# Designing a minibinder against a DUF1934 protein

The target is a DUF1934 domain-containing protein from Lachnospiraceae.

Target sequence: MTKEVMVSIKGLQFDQSADSEEIETIQWGQYYKKNGTHYVIYDELMEGCEEPTKNIIKFRERELNLTKRGLVNVYMVFEENKKNMTNYLTPYGGILIGLDTSKVSFTESEKEIRVNVDYALEVNYEYLADCKIEMYIRPKDNGGINLLS

Starting binder: MSEEDMKRIIRLMKDILMVFYIQFPNLPKSIFEKLFEIAEEAEEKGLSLDEIYEKMKEALKSFDKKSAEQMKPQLKNMFKILKKMEEEAKKEQ

Predicted complex (target, then binder):
């Protein structure tokens, strides 16, 4: 895996109707690995936003940490078969988020890393949604396509 | 139910909408802008939870079918939480 990467995230929900198509975002970012932990750093510019949101993702076997910094500041911990609580600080105040994670896994190949997280999202101890994260990390040069200049 | 109880419910509504905004980065920002606009209107005008829910459901019809269908169950679950909070506030009176 190169230091410069393409990060692709597909959002899926367990409660969606059959035949739903996936919605995917694609961002440029940076990747490195240290002591068995994978690090991905990317900015995302959501439609209509003037400022990017900085994302820092750390993952290893059965655990993924996501930090978002921008419009809101969040720190999410996904540990397979565990529930983690965190506080969001939003412009409207603090809110207690529960992440009840059933799956954190990833696969590695020469061409991509695929990360999968399945979890239930809670707000103030109340169930809100079933969620899935599917993230792909690919080399920016995508297998060394080299055009002779 | 007191005005302060409704203010707390609307604040939680806005917090949950922000959580959805983070959770579903693939959805158009304009959906969330519209839902936040409705929440702001509700606070200013004292709309009931049922009125807010109907306004938000109606607003989803103006967006593409895929985005609207993805957001519908999230709205339902959010209003389930908010209605529970409203019922608890009424019991304390």
């Amino acid at each position: 895996m190169t230091k410069e990467v393409m990060v692709s995230i597909k959002g899926l929900q367990f409660d969606q109707s059959a035949d739903s198509e996936e919605i995917e975002t694609i961002q440029w970012g940076q990747y490195y690995k240290k002591n068995g932990t994978h690090y991905v750093i990317y900015d995302e510019l959501m439609e209509g936003c003037e400022e990017p949101t900085k994302n820092i993702i750390k993952f290893r076997e059965r655990e993924l940490n996501l930090t978002k910094r921008g419009l809101v500041n969040v720190y999410m911990v996904f540990e397979e078969n565990k529930k983690n609580m965190t506080n969001y600080l939003t412009p409207y105040g603090g809110i207690l988020i529960g992440l009840d994670t059933s799956k954190v896994s990833f696969t590695e190949s020469e061409k991509e890393i695929r990360v999968n997280v399945d979890y239930a999202l809670e707000v103030n101890y109340e169930y809100l949604a079933d969620c899935k994260i599917e993230m792909y990390i690919r080399p920016k040069d995508n297998g060394g396509i080299n055009l002779l200049s | 139910m007191s005005e302060e109880d409704m203010k707390r419910i609307i604040r939680l509504m806005k917090d949950i909408l922000m959580v959805f905004y983070i959770q579903f980065p693939n959805l158009p920002k304009s959906i969330f802008e519209k839902l936040f606009e409705i929440a702001e209107e509700a606070e200013e005008k004292g709309l009931s939870l049922d009125e807010i829910y109907e306004k938000m459901k109606e607003a989803l019809k103006s967006f593409d079918k895929k985005s609207a269908e993805q957001m519908k169950p999230q709205l339902k679950n959010m209003f389930k939480i908010l209605k529970k909070m409203e019922e608890e506030a009424k019991k304390e009176q």

All structures and binding changes here are computed predictions, unconfirmed by measurement.

## Round 1

In the binder's first helix, L12 rests on target I95, and V19 on target Y88, I95, I97 and L121. Is L12→G with V19→A favourable?

It is predicted to be neutral, so the starting design remains the incumbent. G12 loses steady contact and A19 only grazes target I95 and V123. The binder shifts, and new contacts from its M18 to target Y92 and G93 may compensate.

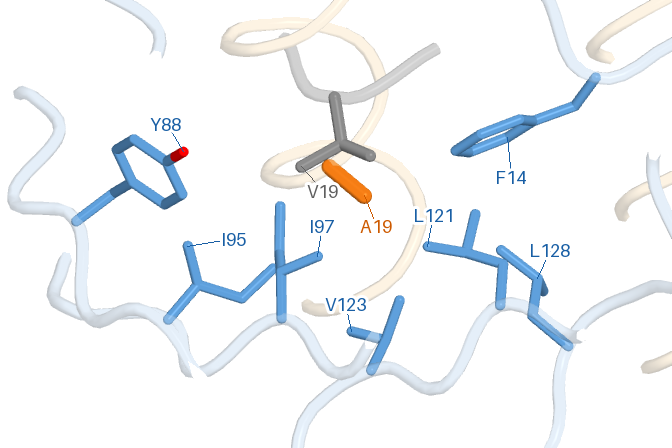
V19→A near target Y88, I95, I97 and L121, with the old side chain gray, the new one orange and target residues blue. Throughout, dashed lines are the polar contacts of just the one model drawn; some don't hold up in repeat predictions, and the text doesn't count them.

## Round 2

Binder F36, in helix 2, leans on target Y92, while M78, in helix 4, brushes target L128. Is the F36→Y, M78→Y variant the better binder?

No, it is predicted to be comparable, and the incumbent stays. The pose differs, but Y36 still meets target Y92, plausibly because the ring is retained. Y78 finds no lasting partner.

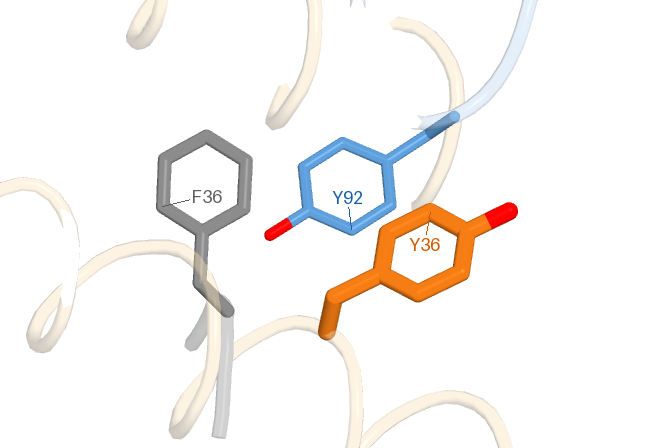
F36→Y beside target Y92.

## Round 3

Binder I22 (helix 1) touches target K68, V72 and Y88, and K29 (helix 2) touches target E47. How would you rate I22→V with K29→L?

Most likely neutral, by prediction, so neither is kept. The shorter V22 loses target Y88. L29 holds target E47 through packing and a backbone hydrogen bond, neither of which needs a charge.

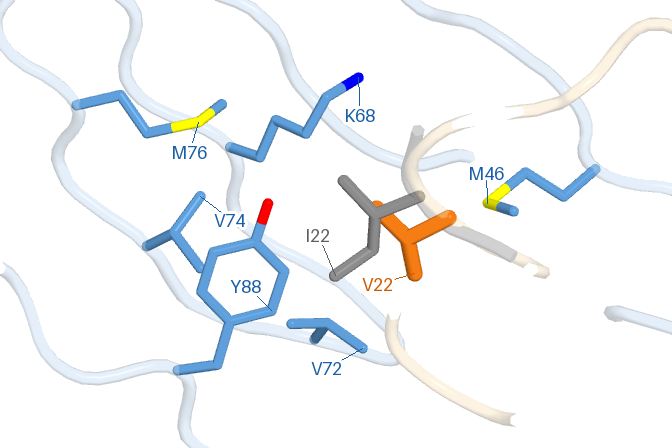
I22→V near target K68, V72 and Y88.

## Round 4

Binder D15 (helix 1) hydrogen-bonds to target T90 and touches I95. Binder K66 (helix 4) bonds to the backbone of target E21 and E22 and touches I23. Could D15→V with K66→R tighten the hold?

No, the modelled hold stays similar, and the incumbent stands. In a different pose, V15 meets target V123 and R66 skims target E47. That rearrangement may mask the lost hydrogen bonds.

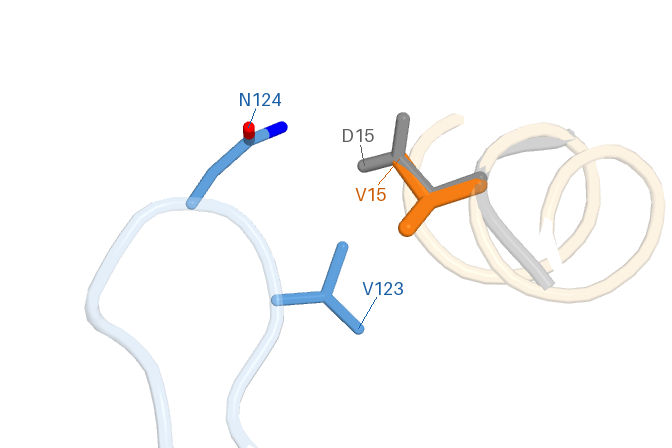
D15→V near target V123 and N124, with the old binder laid onto the new pose.

## Round 5

Binder K14 (helix 1) lies against target Y92, and K66 against target E21 to I23. Would K14→E with K66→N make binding worse or better?

Far worse, the prediction says, and both are dropped. No reliable pose emerges. Removing positive charges and adding a negative one may suit this acidic target poorly.

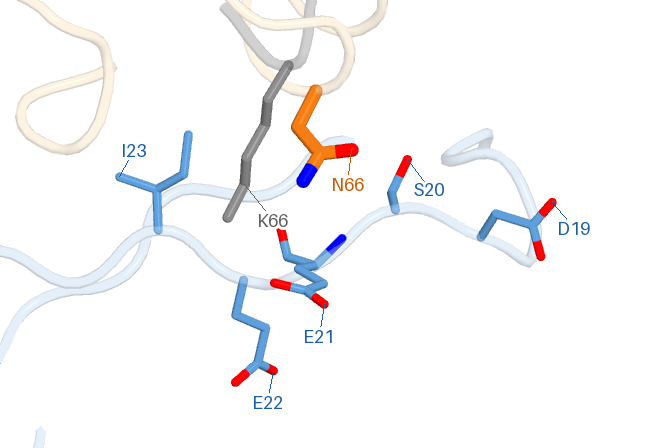
K66→N near target E21, E22 and I23.

## Round 6

Binder M18 (helix 1) contacts target V72 and T90, while Q70 (helix 4) grazes target G11, Q13 and I23. Is M18→Y with Q70→R favourable?

Yes, it is predicted favourable and becomes the incumbent. Y18 covers target T90 and P91, and R70 reaches target Q13. Aromatic rings often pack well against proline, but either mutation could be responsible.

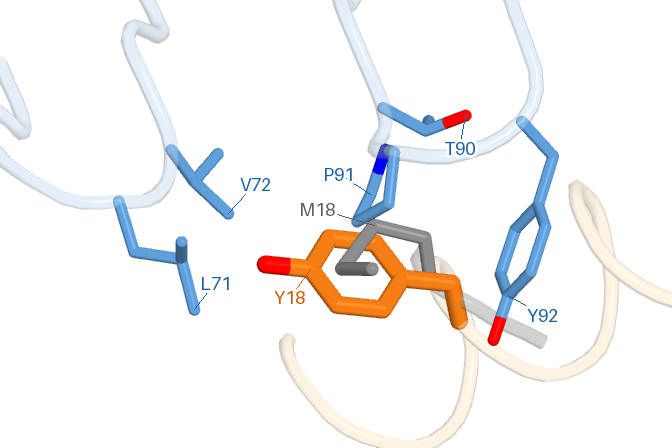
M18→Y near target V72, T90 and P91.

## Round 7

Binder I16 (helix 1) sits against target V123 and L128, and I81 (helix 4) against target E126. Is the I16→Y, I81→Y variant the better binder?

No, it is predicted far worse and is discarded. Its placement is too uncertain to assign contacts. One or both rings may be too bulky here.

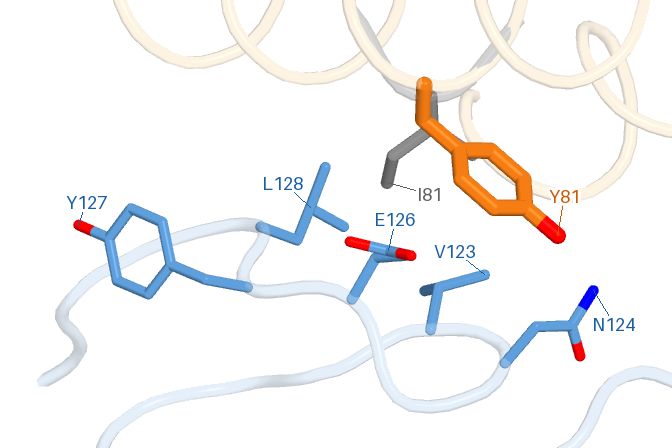
I81→Y near target E126 and L128, with the variant laid onto the earlier design's pose.

## Round 8

In the incumbent, loop residue F24 contacts target L12, F14 and C131, and K66 bonds to the backbone of target D19. How would you rate F24→I with K66→E?

Most likely harmful, by prediction, so the incumbent stays. I24 loses steady contact, E66 only brushes target I23, and binder V19 leaves target Y88. Isoleucine may lack the reach, and glutamate may be repelled by the target's acidic loop.

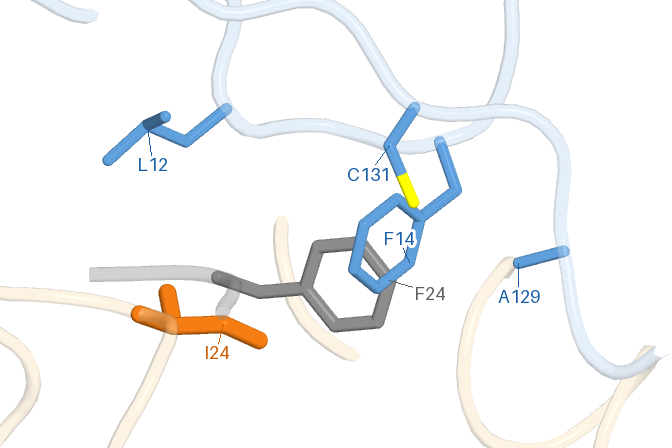
F24→I near target L12, F14 and C131.

## Round 9

Binder K14 rests on target Y92, while loop residue P25 has no regular partner. Could K14→T with P25→N tighten the hold?

No, the computed hold is far looser, and neither is kept. T14 still touches target Y92 and N25 remains unengaged, so contacts do not explain the drop. Lost charge or loop rigidity might.

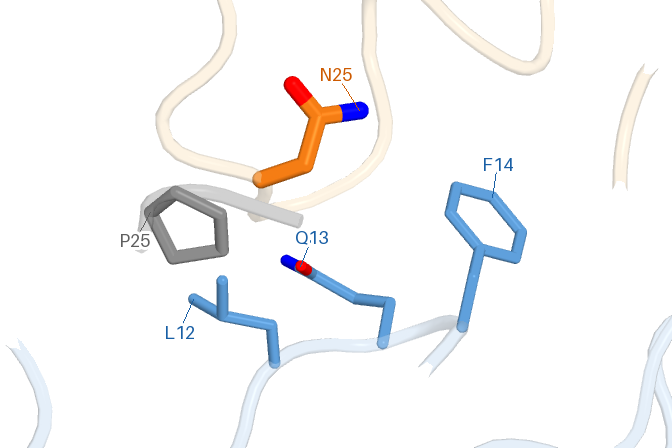
P25→N near target L12, Q13 and F14.

## Round 10

Binder P25 makes no steady contact, and R70 touches target Q13. Would P25→G with R70→Q make binding worse or better?

Worse, as modelled, so the incumbent stands. G25 gains a backbone-to-backbone hydrogen bond with target E47, and Q70 moves to target I23. A floppier loop or the missing arginine may outweigh that bond.

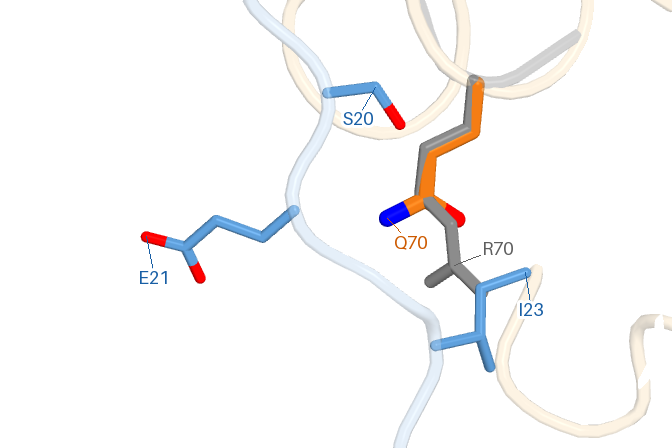
R70→Q near target S20, E21 and I23, with the old binder laid onto the new pose.

## Round 11

Binder K29 touches target E47 and bonds to its backbone, while K84 (helix 4) forms a salt bridge with target E126. Is K29→E with K84→I favourable?

No, it is predicted unfavourable and is dropped. Both residues still touch their partners, but the hydrogen bond and salt bridge vanish. E29 also sets acid against acid, probably adding repulsion.

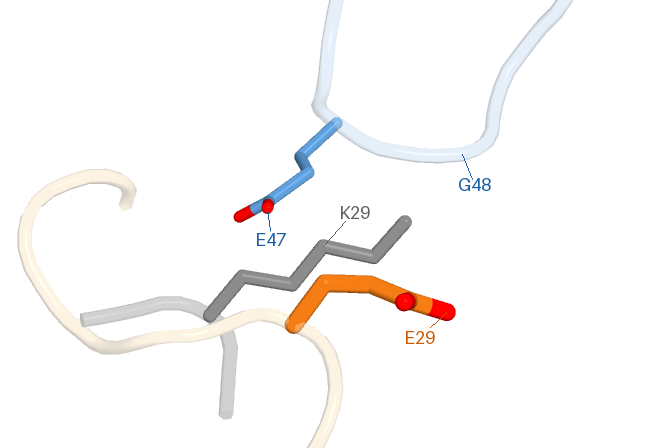
K29→E beside target E47 and G48.

## Round 12

Binder Y18 covers target T90 and P91, and F24 meets target L12, F14 and C131. Is the Y18→M, F24→M variant the better binder?

No, it is predicted comparable, and the incumbent stays. The pose changes, putting M18 on target T90, Y92, G93 and I95, and M24 on target Q13. Flexible methionines apparently find alternative packing, so neither ring seems indispensable.

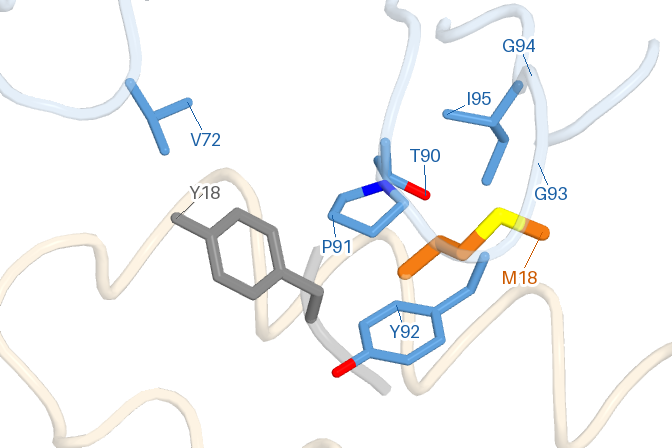
Y18→M near target T90, P91, Y92 and I95.

## Round 13

Binder D15 bonds to target T90 and touches I95. Binder N77 (helix 4) touches target L128 and bonds to its backbone. How would you rate D15→E with N77→R?

Most likely harmful, by prediction, so neither is kept. E15 retains target I95 and R77 lies along target Y127 and L128, but both hydrogen bonds disappear. Either loss could matter.

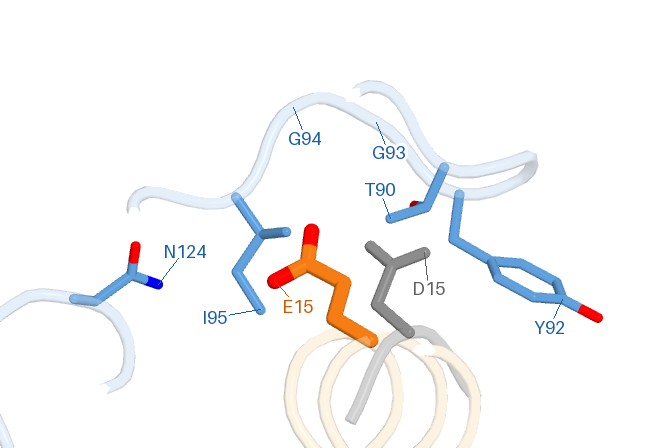
D15→E near target T90 and I95.

## Round 14

Binder Q23 (helix 1) hydrogen-bonds to target Y88 and Y119, and Q74 (helix 4) touches target F14. Could Q23→H with Q74→K tighten the hold?

Yes, the predicted hold is tighter, and this becomes the incumbent. H23 keeps both bonds while packing against those tyrosines and target M76 and L121. K74 forms a salt bridge with target D15. Both the polar ring and the charge pairing plausibly help.

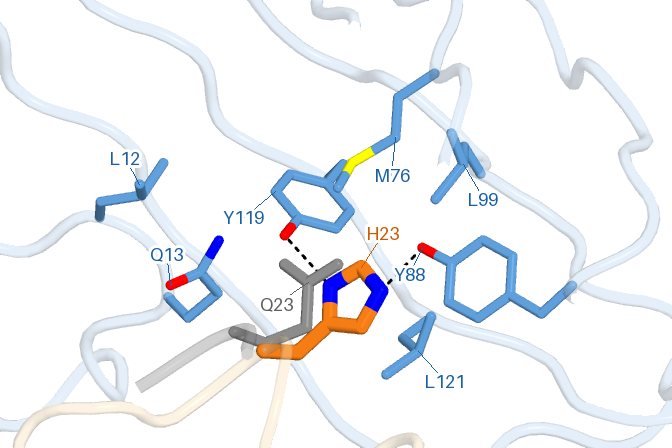
Q23→H among target M76, Y88, Y119 and L121.

## Round 15

Binder D15 still engages target T90 and I95, and loop residue N26 touches target F14. Would D15→E with N26→H make binding worse or better?

Better, as computed, and both are carried forward. E15 gives up the hydrogen bond but stretches along target Y92, G93 and I95, while H26 meets target G11 and I23. This hints that N77→R caused the setback in round 13, though the backgrounds differ and D15→E is never tested alone.

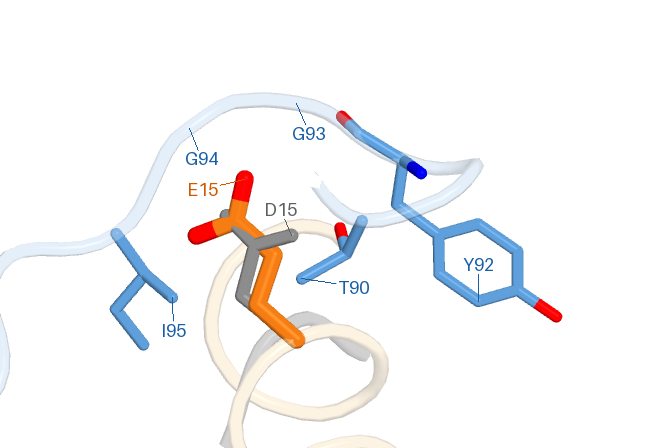
D15→E near target T90, Y92, G93 and I95.

## Round 16

In helix 1, binder R11 leans on target Y92, and F20 on target L128. Is R11→I with F20→I favourable?

It is predicted to be neutral, so the incumbent stays. Each isoleucine keeps its predecessor's partner, suggesting that nonpolar contact suffices. Binder N77 gains target Y127, while R70 loses a bond to the backbone of target E21.

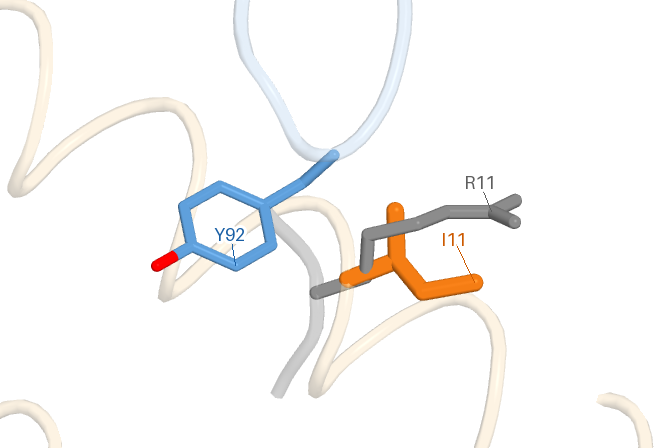
R11→I beside target Y92.

## Round 17

Binder K29 touches target E47 and bonds to its backbone, while A89 (helix 4) has no steady contact. Is the K29→S, A89→L variant the better binder?

No, it is predicted comparable and is not adopted. S29 keeps packing and a backbone hydrogen bond with target E47, again suggesting that positive charge is optional here. L89 remains unengaged.

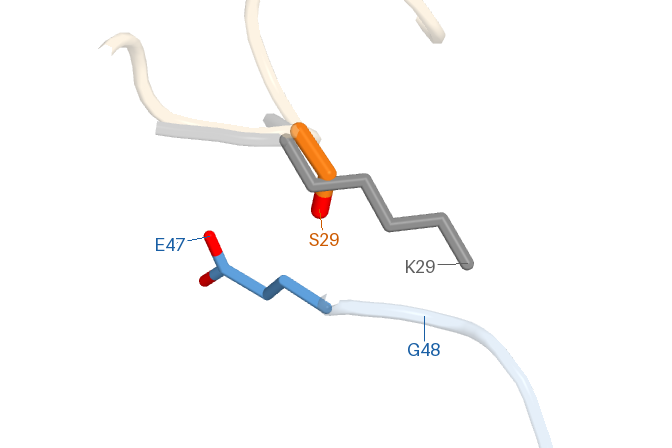
K29→S beside target E47 and G48.

## What the predictions favour

The best design comes from round 15. It carries D15→E, M18→Y, Q23→H, N26→H, Q70→R and Q74→K, and is predicted to bind far better than the start, with a confidently modelled interface.

Final binder: MSEEDMKRIIRLMKEILYVFYIHFPHLPKSIFEKLFEIAEEAEEKGLSLDEIYEKMKEALKSFDKKSAERMKPKLKNMFKILKKMEEEAKKEQ

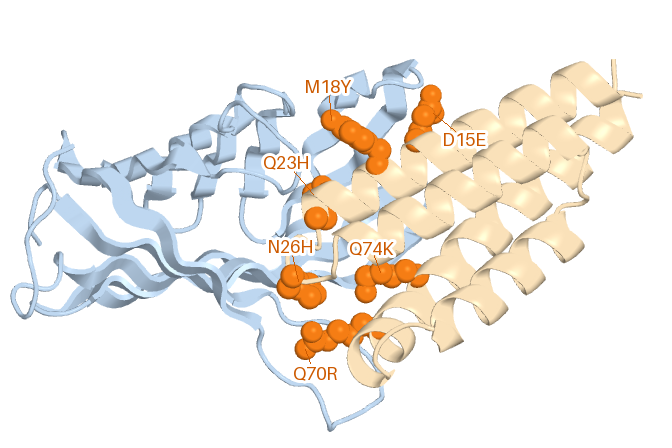
The final complex, with the target pale blue, the binder pale orange and side chains that differ from the start as orange spheres.

Helix 1 carries much of the interface. The predictions favour modest nonpolar side chains at binder positions 16, 19, 20 and 22, facing target Y88, I95, I97, L121, V123 and L128. They also favour a hydrogen-bonding ring at 23 for target Y88 and Y119, and side chains long enough at 15 and 18 to cover the target's T90 to I95 turn. In the binder's loop, F24 and H26 add packing.

Helix 4 supplies polar contacts: K66 and R70 to target E21, K74 now to target Q13, N77 to the backbone of target L128, and K84 to target E126.

The predictions discourage acids at binder positions 14, 29 and 66, tyrosines at 16 and 81 together, replacing P25, and giving up the polar contacts at 77 and 84. Because mutations come in pairs, each single-position preference remains an inference.